Q: The target is an HPA2-related acetyltransferase from Sinorhizobium, with this sequence: MLDEGALPFGLVAHDGATYLGSALIIFCDLEERPQYAPWVAAVWVDADHRRRGIGRALVRRAAEATFDLGHDVAYLCALPEKRSFYEAFGWRRVEEDVGPHGLTVLTFSRGV

The starting binder is a nanobody of 122 residues: QVQLQESGGGSVQAGGSLTLSCAASGYTDNIYITGWFRQAPGKENEGVAAIFRKSGRTTYADSVKGRFTISRDNAKDTVYLRMNSLKPEDTAIYYCASKAWDDDLGDFAIYWGQGTQVTVSS

A model of the two together, with the target as the first chain:
């Protein structure tokens, strides 16, 4: 109990000295939905070095790290126009139009 | 869009206290949540505590509950981590990170500081 705090967790991607992006695994990423946990938060590198494959790799590694810590599902939230990116590699919609930005909650399950 | 700078690290004896600061600059009104993470030699990056900018709601890793307190001062755009009852196991580089709206991306992004070393000797 006292030593089970493996979250929050962070991953950073580099290509040599160039920062490419990061993904965080955190206990709460959407204050309006405390019932969903844990969360993957991911970012993109600026447009000059952006690659969609790097973003997928970071998000996939974050979800797998979540599963290695004993969770069966991971959550993320995204703008509606971004959700197809996540759906293309196995994330599924759970809820739409959450919070002031109208976010979509998606989930990814172990073994998918 | 947002720049973060940690400060307040150093060396202390076990049982001692330190307070870390994470000063934000740039588009700081866009910050949604700020957290502290730490990385010890040979270990994975570990989350420590986080705070929502507007509500002030906090979360803590079980390993630091009761010993560490995260707080913020939005007028100074600074988040603090007060660390009490420090143990050698708390030795790590401590990083702050913020999730913030990035106007150029039209989406949220995560911004990291450069890290500050905390060393706790027995």
């Amino acid at each position: 109990m006292l030593d089970e705090g493996a979250l929050p967790f962070g991953l950073v991607a580099h290509d040599g000295a160039t920062y490419l992006g990061s993904a965080l695994i955190i206990f709460c990423d959407l204050e309006e939905r405390p019932q969903y946990a844990p969360w993957v938060a991911a970012v993109w590198v600026d447009a000059d070095h952006r690659r969609r494959g790097i973003g997928r790799a970071l998000v996939r590694r974050a979800a797998e790290a979540t599963f290695d810590l004993g969770h069966d599902v991971a959550y993320l939230c995204a703008l509606p126009e971004k959700r197809s990116f996540y759906e293309a590699f196995g994330w599924r919609r759970v809820e739409e139009d959450v919070g002031p930005h109208g976010l979509t909650v998606l989930t990814f399950s172990r073994g998918v | 869009q947002v720049q973060l700078q940690e400060s307040g690290g150093g060396s202390v004896q076990a049982g001692g206290s330190l307070t870390l600061s994470c000063a934000a600059s740039g588009y700081t009104d866009n910050i949604y949540i700020t957290g502290w993470f730490r990385q010890a030699p040979g270990k994975e990056n570990e989350g420590v505590a986080a705070i929502f900018r507007k509500s002030g709601r906090t979360t803590y890793a079980d390993s630091v509950k009761g010993r560490f307190t995260i707080s913020r001062d939005n007028a100074k755009d600074t988040v603090y981590l007060r660390m009490n009852s420090l143990k050698p196991e708390d030795t790590a580089i401590y990083y702050c990170a913020s999730k913030a709206w990035d106007d150029d991306l039209g989406d949220f992004a995560i911004y990291w500081g450069q890290g500050t070393q905390v060393t706790v000797s027995s």

How does it sit on the target?

A: It has no reliably predicted position there. All structures and outcomes discussed here are computed predictions, plausible but unconfirmed by measurement. Residues are numbered sequentially along each chain, not by an antibody scheme. Each design is made from, and compared with, the best so far, called the reference.

Q: Is alanine in place of the binder's Lys99, in CDR3, expected to improve, impair or maintain binding?

A: It is predicted to impair binding, so the start remains the reference. Neither version settles convincingly on the target, leaving no contacts to explain the difference.

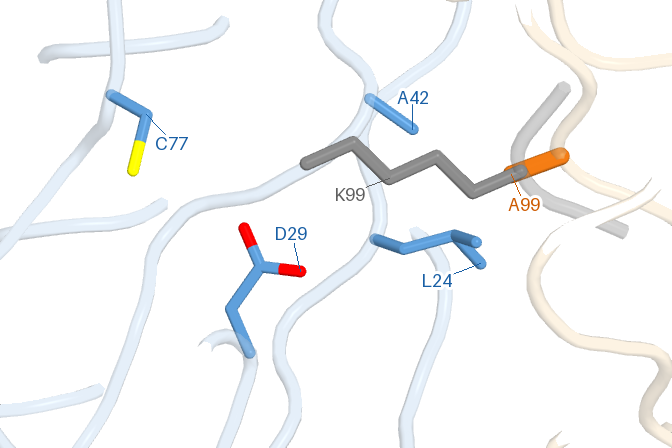
Alanine (orange) in place of the binder's Lys99 (gray), with target residues Leu24, Asp29, Ala42 and Cys77 in blue. In every panel, a dashed line is a polar contact in that particular model; the description keeps to bonds found in a majority of the models.

Q: Is the design with arginine in place of Lys99 predicted to bind more strongly?

A: Yes, it appears to, and it becomes the reference. The binder now takes a defined position, with Arg99 forming a salt bridge to the target's Asp29 and packing against that residue and Ala41. Lysine is also positive, so arginine's longer reach and broad, flat guanidinium group may be what counts.

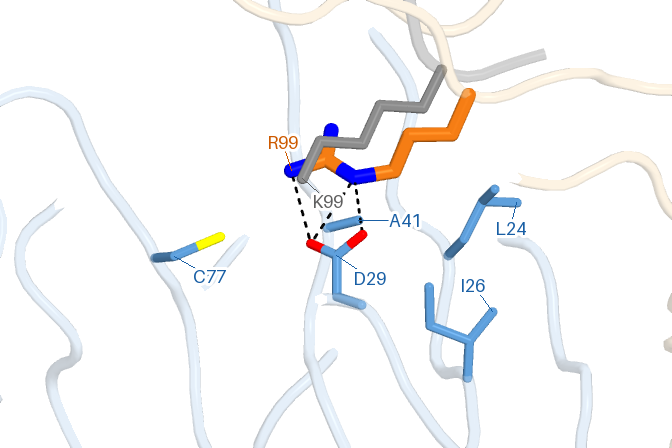
Arginine in place of Lys99, with target residues Leu24, Ile26, Asp29 and Ala41.

Q: Does arginine in place of Phe52, in CDR2, together with leucine in place of Arg99 cost us any binding?

A: Yes, much of the predicted binding is lost, and the reference stands. Phe52 lies against the target's Cys28 and Glu31 while Arg99 pairs with its Asp29, but the mutant cannot be placed reliably. Leucine cannot form that salt bridge, though either mutation could be responsible.

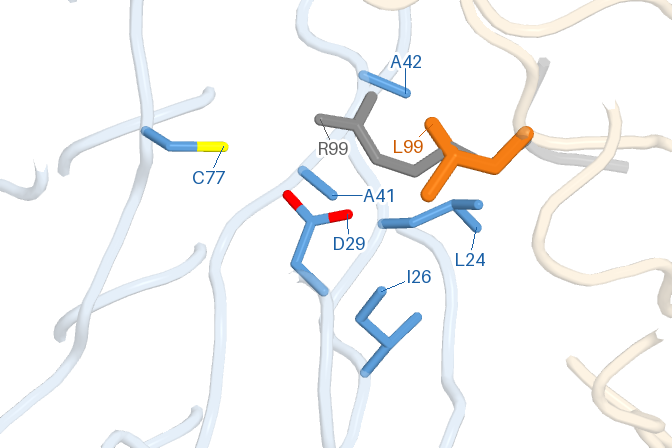
Leucine in place of Arg99, with target residues Ile26, Asp29 and Ala41.

Q: Should leucine in place of Trp101, in CDR3, make binding worse than the reference?

A: Yes, it is predicted to be far worse, so tryptophan stays. The binder's Trp101 rests against the target's Leu79 and His101, and with leucine the whole binding arrangement becomes uncertain. This patch seems to need a broad ring surface that a smaller hydrophobic side chain cannot supply.

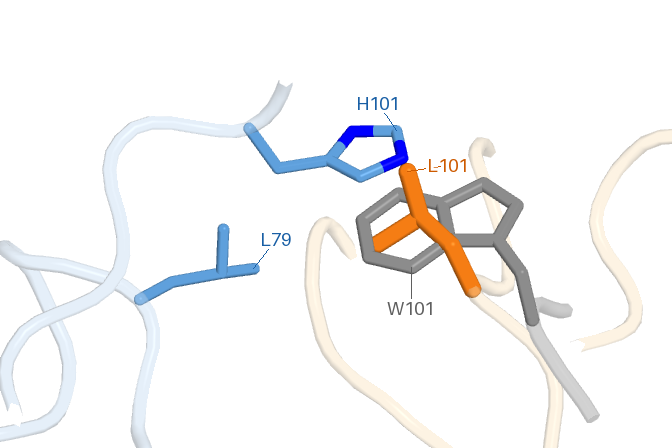
Leucine in place of the binder's Trp101, with target residues Leu79 and His101.

Q: What is your estimate for aspartate in place of Phe52, combined with leucine in place of Arg99?

A: It is expected to impair binding severely, and neither mutation is kept. Phe52's packing and Arg99's salt bridge give way to a complex with no dependable geometry. Aspartate might be repelled by the target's Glu31, but its effect cannot be separated from the loss of arginine.

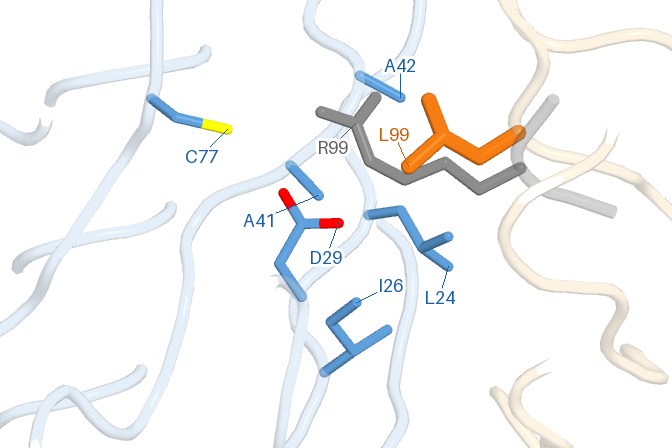
Leucine in place of Arg99, with target residues Leu24, Asp29 and Ala42.

Q: Is arginine in place of Phe52, with methionine in place of Arg99, predicted to strengthen binding?

A: No, this design is predicted to bind far more weakly and is dropped. Again no clear binding mode emerges. Methionine is long and flexible but has no charge to offer the target's Asp29. Phe52 changes too, so the cause remains ambiguous.

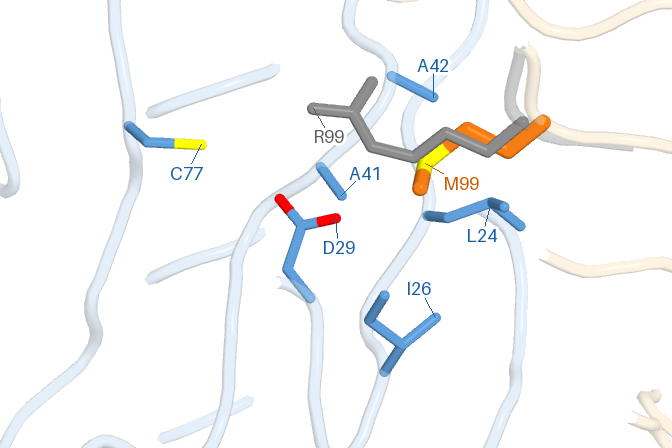
Methionine in place of Arg99, with target residues Ile26, Asp29 and Ala41.

Q: Does histidine in place of Arg99, on its own, cost anything?

A: Yes, predicted binding falls sharply, so arginine stays. Histidine is shorter and mostly uncharged, a poor substitute in a salt bridge to the target's Asp29, and the binder loses its defined position. Taken with lysine and alanine, this suggests the site needs both arginine's charge and its shape.

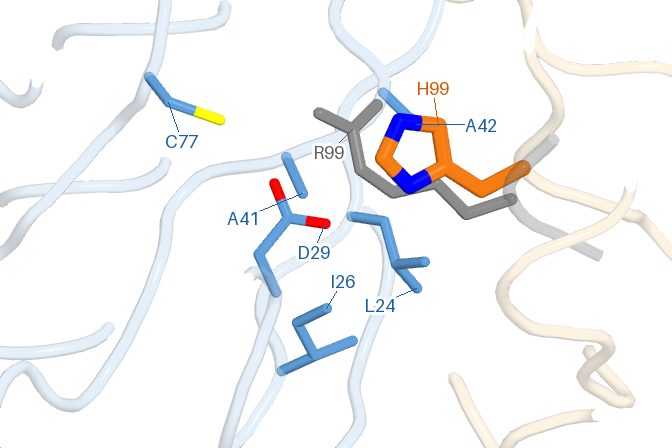
Histidine in place of Arg99, with target residues Asp29, Ala41 and Cys77.

Q: Should the design with alanine in place of Ile110, in CDR3, bind worse than the reference?

A: Yes, it is expected to bind far worse and is set aside. Ile110 nestles against Ser22, Leu24 and Val43 on the target's strands, whereas the alanine version finds no convincing fit. A lone methyl group probably cannot cover this largely nonpolar surface.

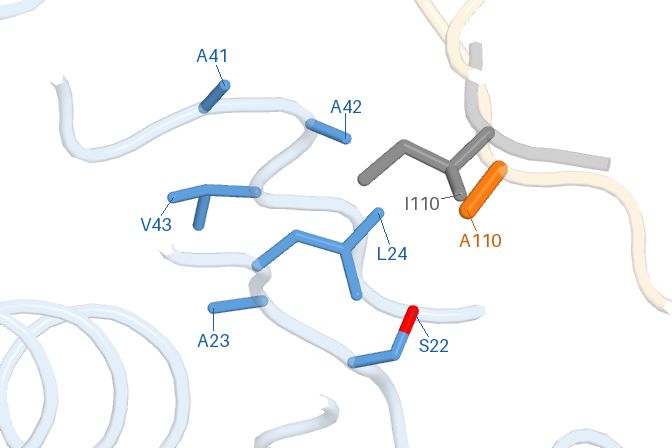
Alanine in place of Ile110, with target residues Ser22, Leu24 and Val43.

Q: Is glycine in place of the neighboring Ala109 expected to improve, impair or maintain binding?

A: It is predicted to improve binding, giving a new reference. Both residues only graze the target's Val43, but the binder's Ile110 gains contact with the target's Ala41. Glycine's backbone freedom may let its neighbor settle more closely.

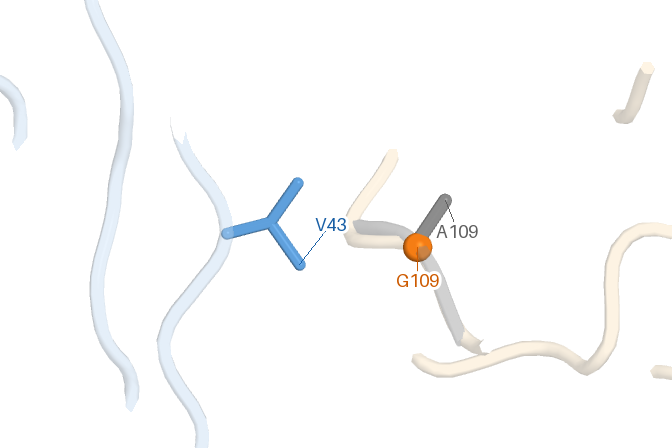
Glycine in place of Ala109, with the target's Val43.

Q: Is stronger binding predicted with threonine in place of Ala50 and leucine in place of Phe52, both in CDR2?

A: Yes, the modelled binding is stronger, and both are carried forward. Thr50 meets the target's Pro8 as alanine does, and Leu52 keeps phenylalanine's contacts with Cys28 and Glu31. The binder's Arg99 also gains packing against its partner Asp29. Position 52 apparently can do without a ring, though neither mutation can be credited alone.

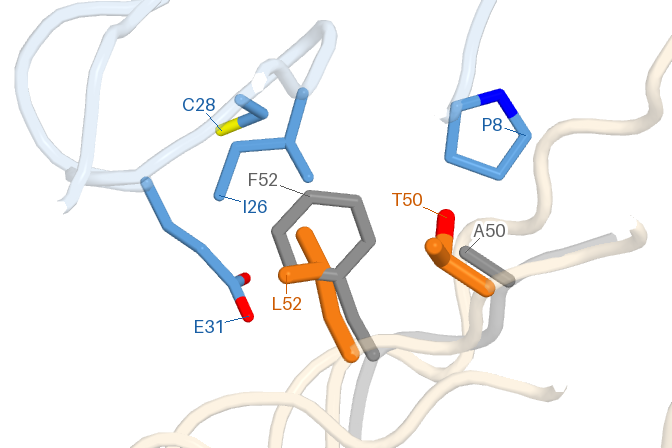
Threonine in place of Ala50 and leucine in place of Phe52, with target residues Pro8, Ile26, Cys28 and Glu31.

Q: Does histidine in place of both Leu52 and Trp101 cost us binding?

A: Yes, a loss is predicted, and the reference is unchanged. His52 keeps leucine's contacts and adds a hydrogen bond to the backbone of the target's Cys28. The binder's new His101 still meets the target's His101 but loses Leu79, while the binder's Phe108 picks up both. The binder's Ile33 trades the target's Ile26 for Asp29, and its Arg57 leaves the target's Phe27. The extra hydrogen bond apparently does not offset the disturbed packing.

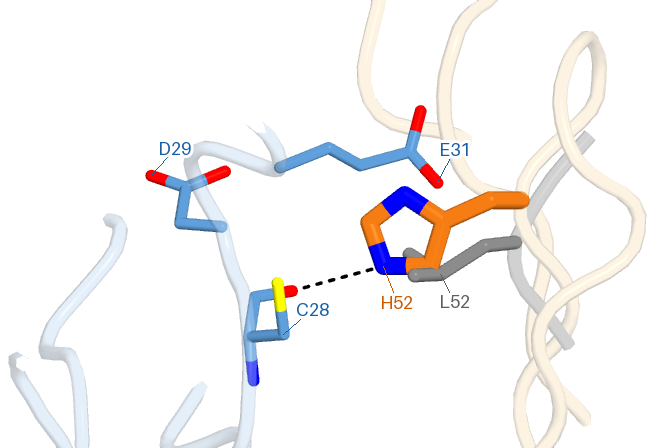
Histidine in place of Leu52, with target residues Cys28, Asp29 and Glu31.

Q: Should lysine in place of Tyr32, in CDR1, leave binding worse than the reference?

A: No, it is expected to bind better, and it becomes the reference. Tyrosine only brushes the target's Asp29 and Leu30. Lysine lies along Asp29, forms a salt bridge with it and hydrogen-bonds to its backbone. Another positive charge at this acidic loop plausibly outweighs the packing lost between the binder's Asp62 and the target's Gly5.

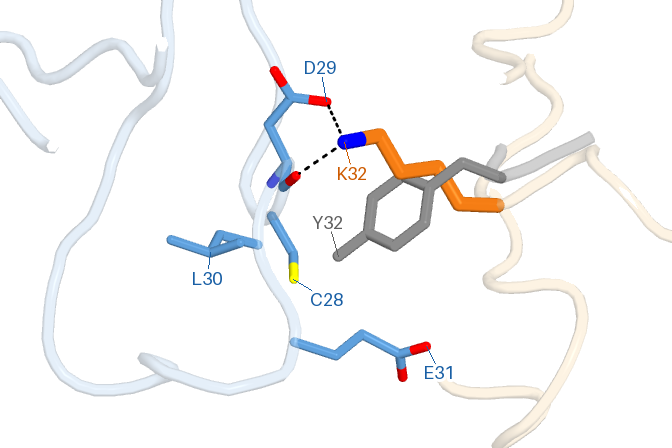
Lysine in place of Tyr32, with target residues Cys28, Asp29, Leu30 and Glu31.

Q: What is your estimate for aspartate in place of Asn30, also in CDR1?

A: It is expected to maintain binding, and is not adopted. Neither side chain makes a consistent contact with the target, which fits the lack of change.

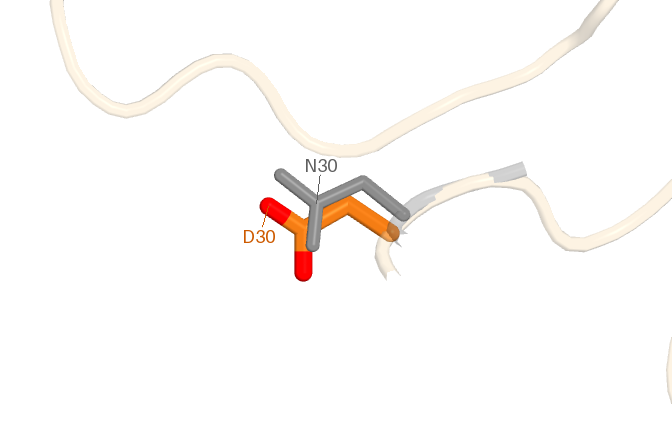
Aspartate in place of the binder's Asn30, with no target residue near enough to show.

Q: Is the design with phenylalanine in place of Ile33, in CDR1, and asparagine in place of Thr59, in CDR2, predicted to bind more strongly?

A: Yes, it appears to, and it takes over as the reference. Phe33 keeps isoleucine's contact with the target's Ile26 and also reaches Leu24, as suits a larger hydrophobic side chain. Asn59 rests against the target's Phe27, where threonine only skims Phe27 and Pro8. Either mutation, or both, may supply the gain.

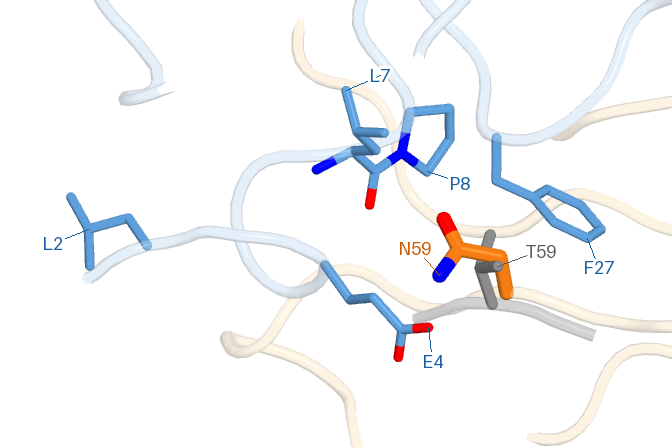
Asparagine in place of Thr59, with target residues Leu7, Pro8 and Phe27.

Q: Is there a cost to aspartate in place of Asn30 together with arginine in place of Leu105, in CDR3?

A: No, predicted binding rises, and both enter the reference. Neither old residue engages the target consistently. Now Asp30 hydrogen-bonds to the target's His101, and Arg105 lightly touches its Val43 and Trp44. Aspartate alone makes little difference in the earlier reference, but it has a contact here, so the gain cannot simply be assigned to arginine. The binder's Phe108 meanwhile loses contact with the target's Leu103.

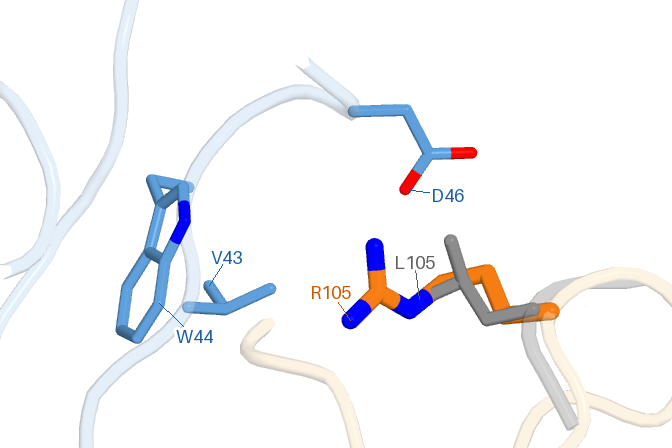
Arginine in place of Leu105, with target residues Val43, Trp44 and Asp46.

Q: Should the design with phenylalanine in place of Ile110 bind worse than the reference?

A: Yes, it is predicted to be worse, so isoleucine stays. Both side chains touch the target's Ser22, Leu24, Ala41, Ala42 and Val43. However, the binder's Phe33 loses the target's Asp29, and its framework Phe37 loses the target's Phe9 and Gly10. The bulkier ring may prop the surfaces apart.

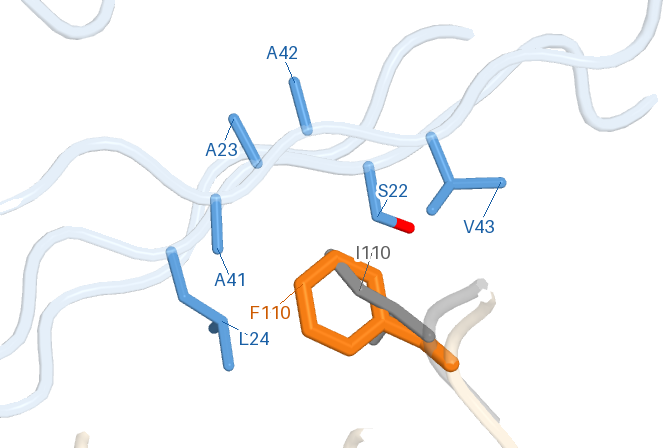
Phenylalanine in place of Ile110, with target residues Ser22, Leu24, Ala41, Ala42 and Val43.

Q: Which design is best overall?

A: The one carrying Asp30, Lys32, Phe33, Thr50, Leu52, Asn59, Arg99, Arg105 and Gly109. It is predicted to bind far better than the start, with a confidently modelled interface. Its sequence is: QVQLQESGGGSVQAGGSLTLSCAASGYTDDIKFTGWFRQAPGKENEGVATILRKSGRTNYADSVKGRFTISRDNAKDTVYLRMNSLKPEDTAIYYCASRAWDDDRGDFGIYWGQGTQVTVSS

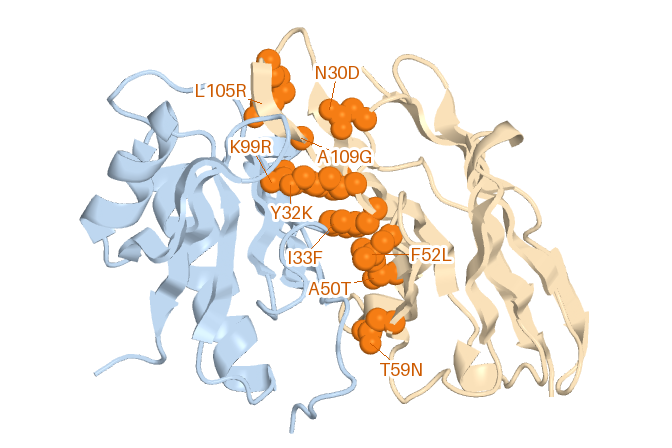
The whole final complex, with the target pale blue, the binder pale orange and side chains that differ from the start as orange spheres.

Q: What does this target want from a binder?

A: The predictions favor positive side chains around the target's Asp29, specifically arginine at binder position 99 and lysine at 32. The nonpolar strand surface around the target's Leu24 suits isoleucine at binder position 110, with glycine beside it, and accommodates Phe33 and the framework's Phe37 and Trp112. The target's Leu79 and His101 favor the broad ring of the binder's Trp101.

Around these, the binder's Thr50, Leu52, Arg57 and Asn59 gather on the target's Phe27. Polar links join the binder's Asp30, Ser55 and Asp107 to the target's His101, Glu31 and Lys82, respectively, though their separate worth is unknown.

The predictions argue against replacing Arg99, shrinking Trp101, or making position 110 as small as alanine or as bulky as phenylalanine. Charged residues at binder position 52 remain doubtful, since they appear only alongside the loss of Arg99.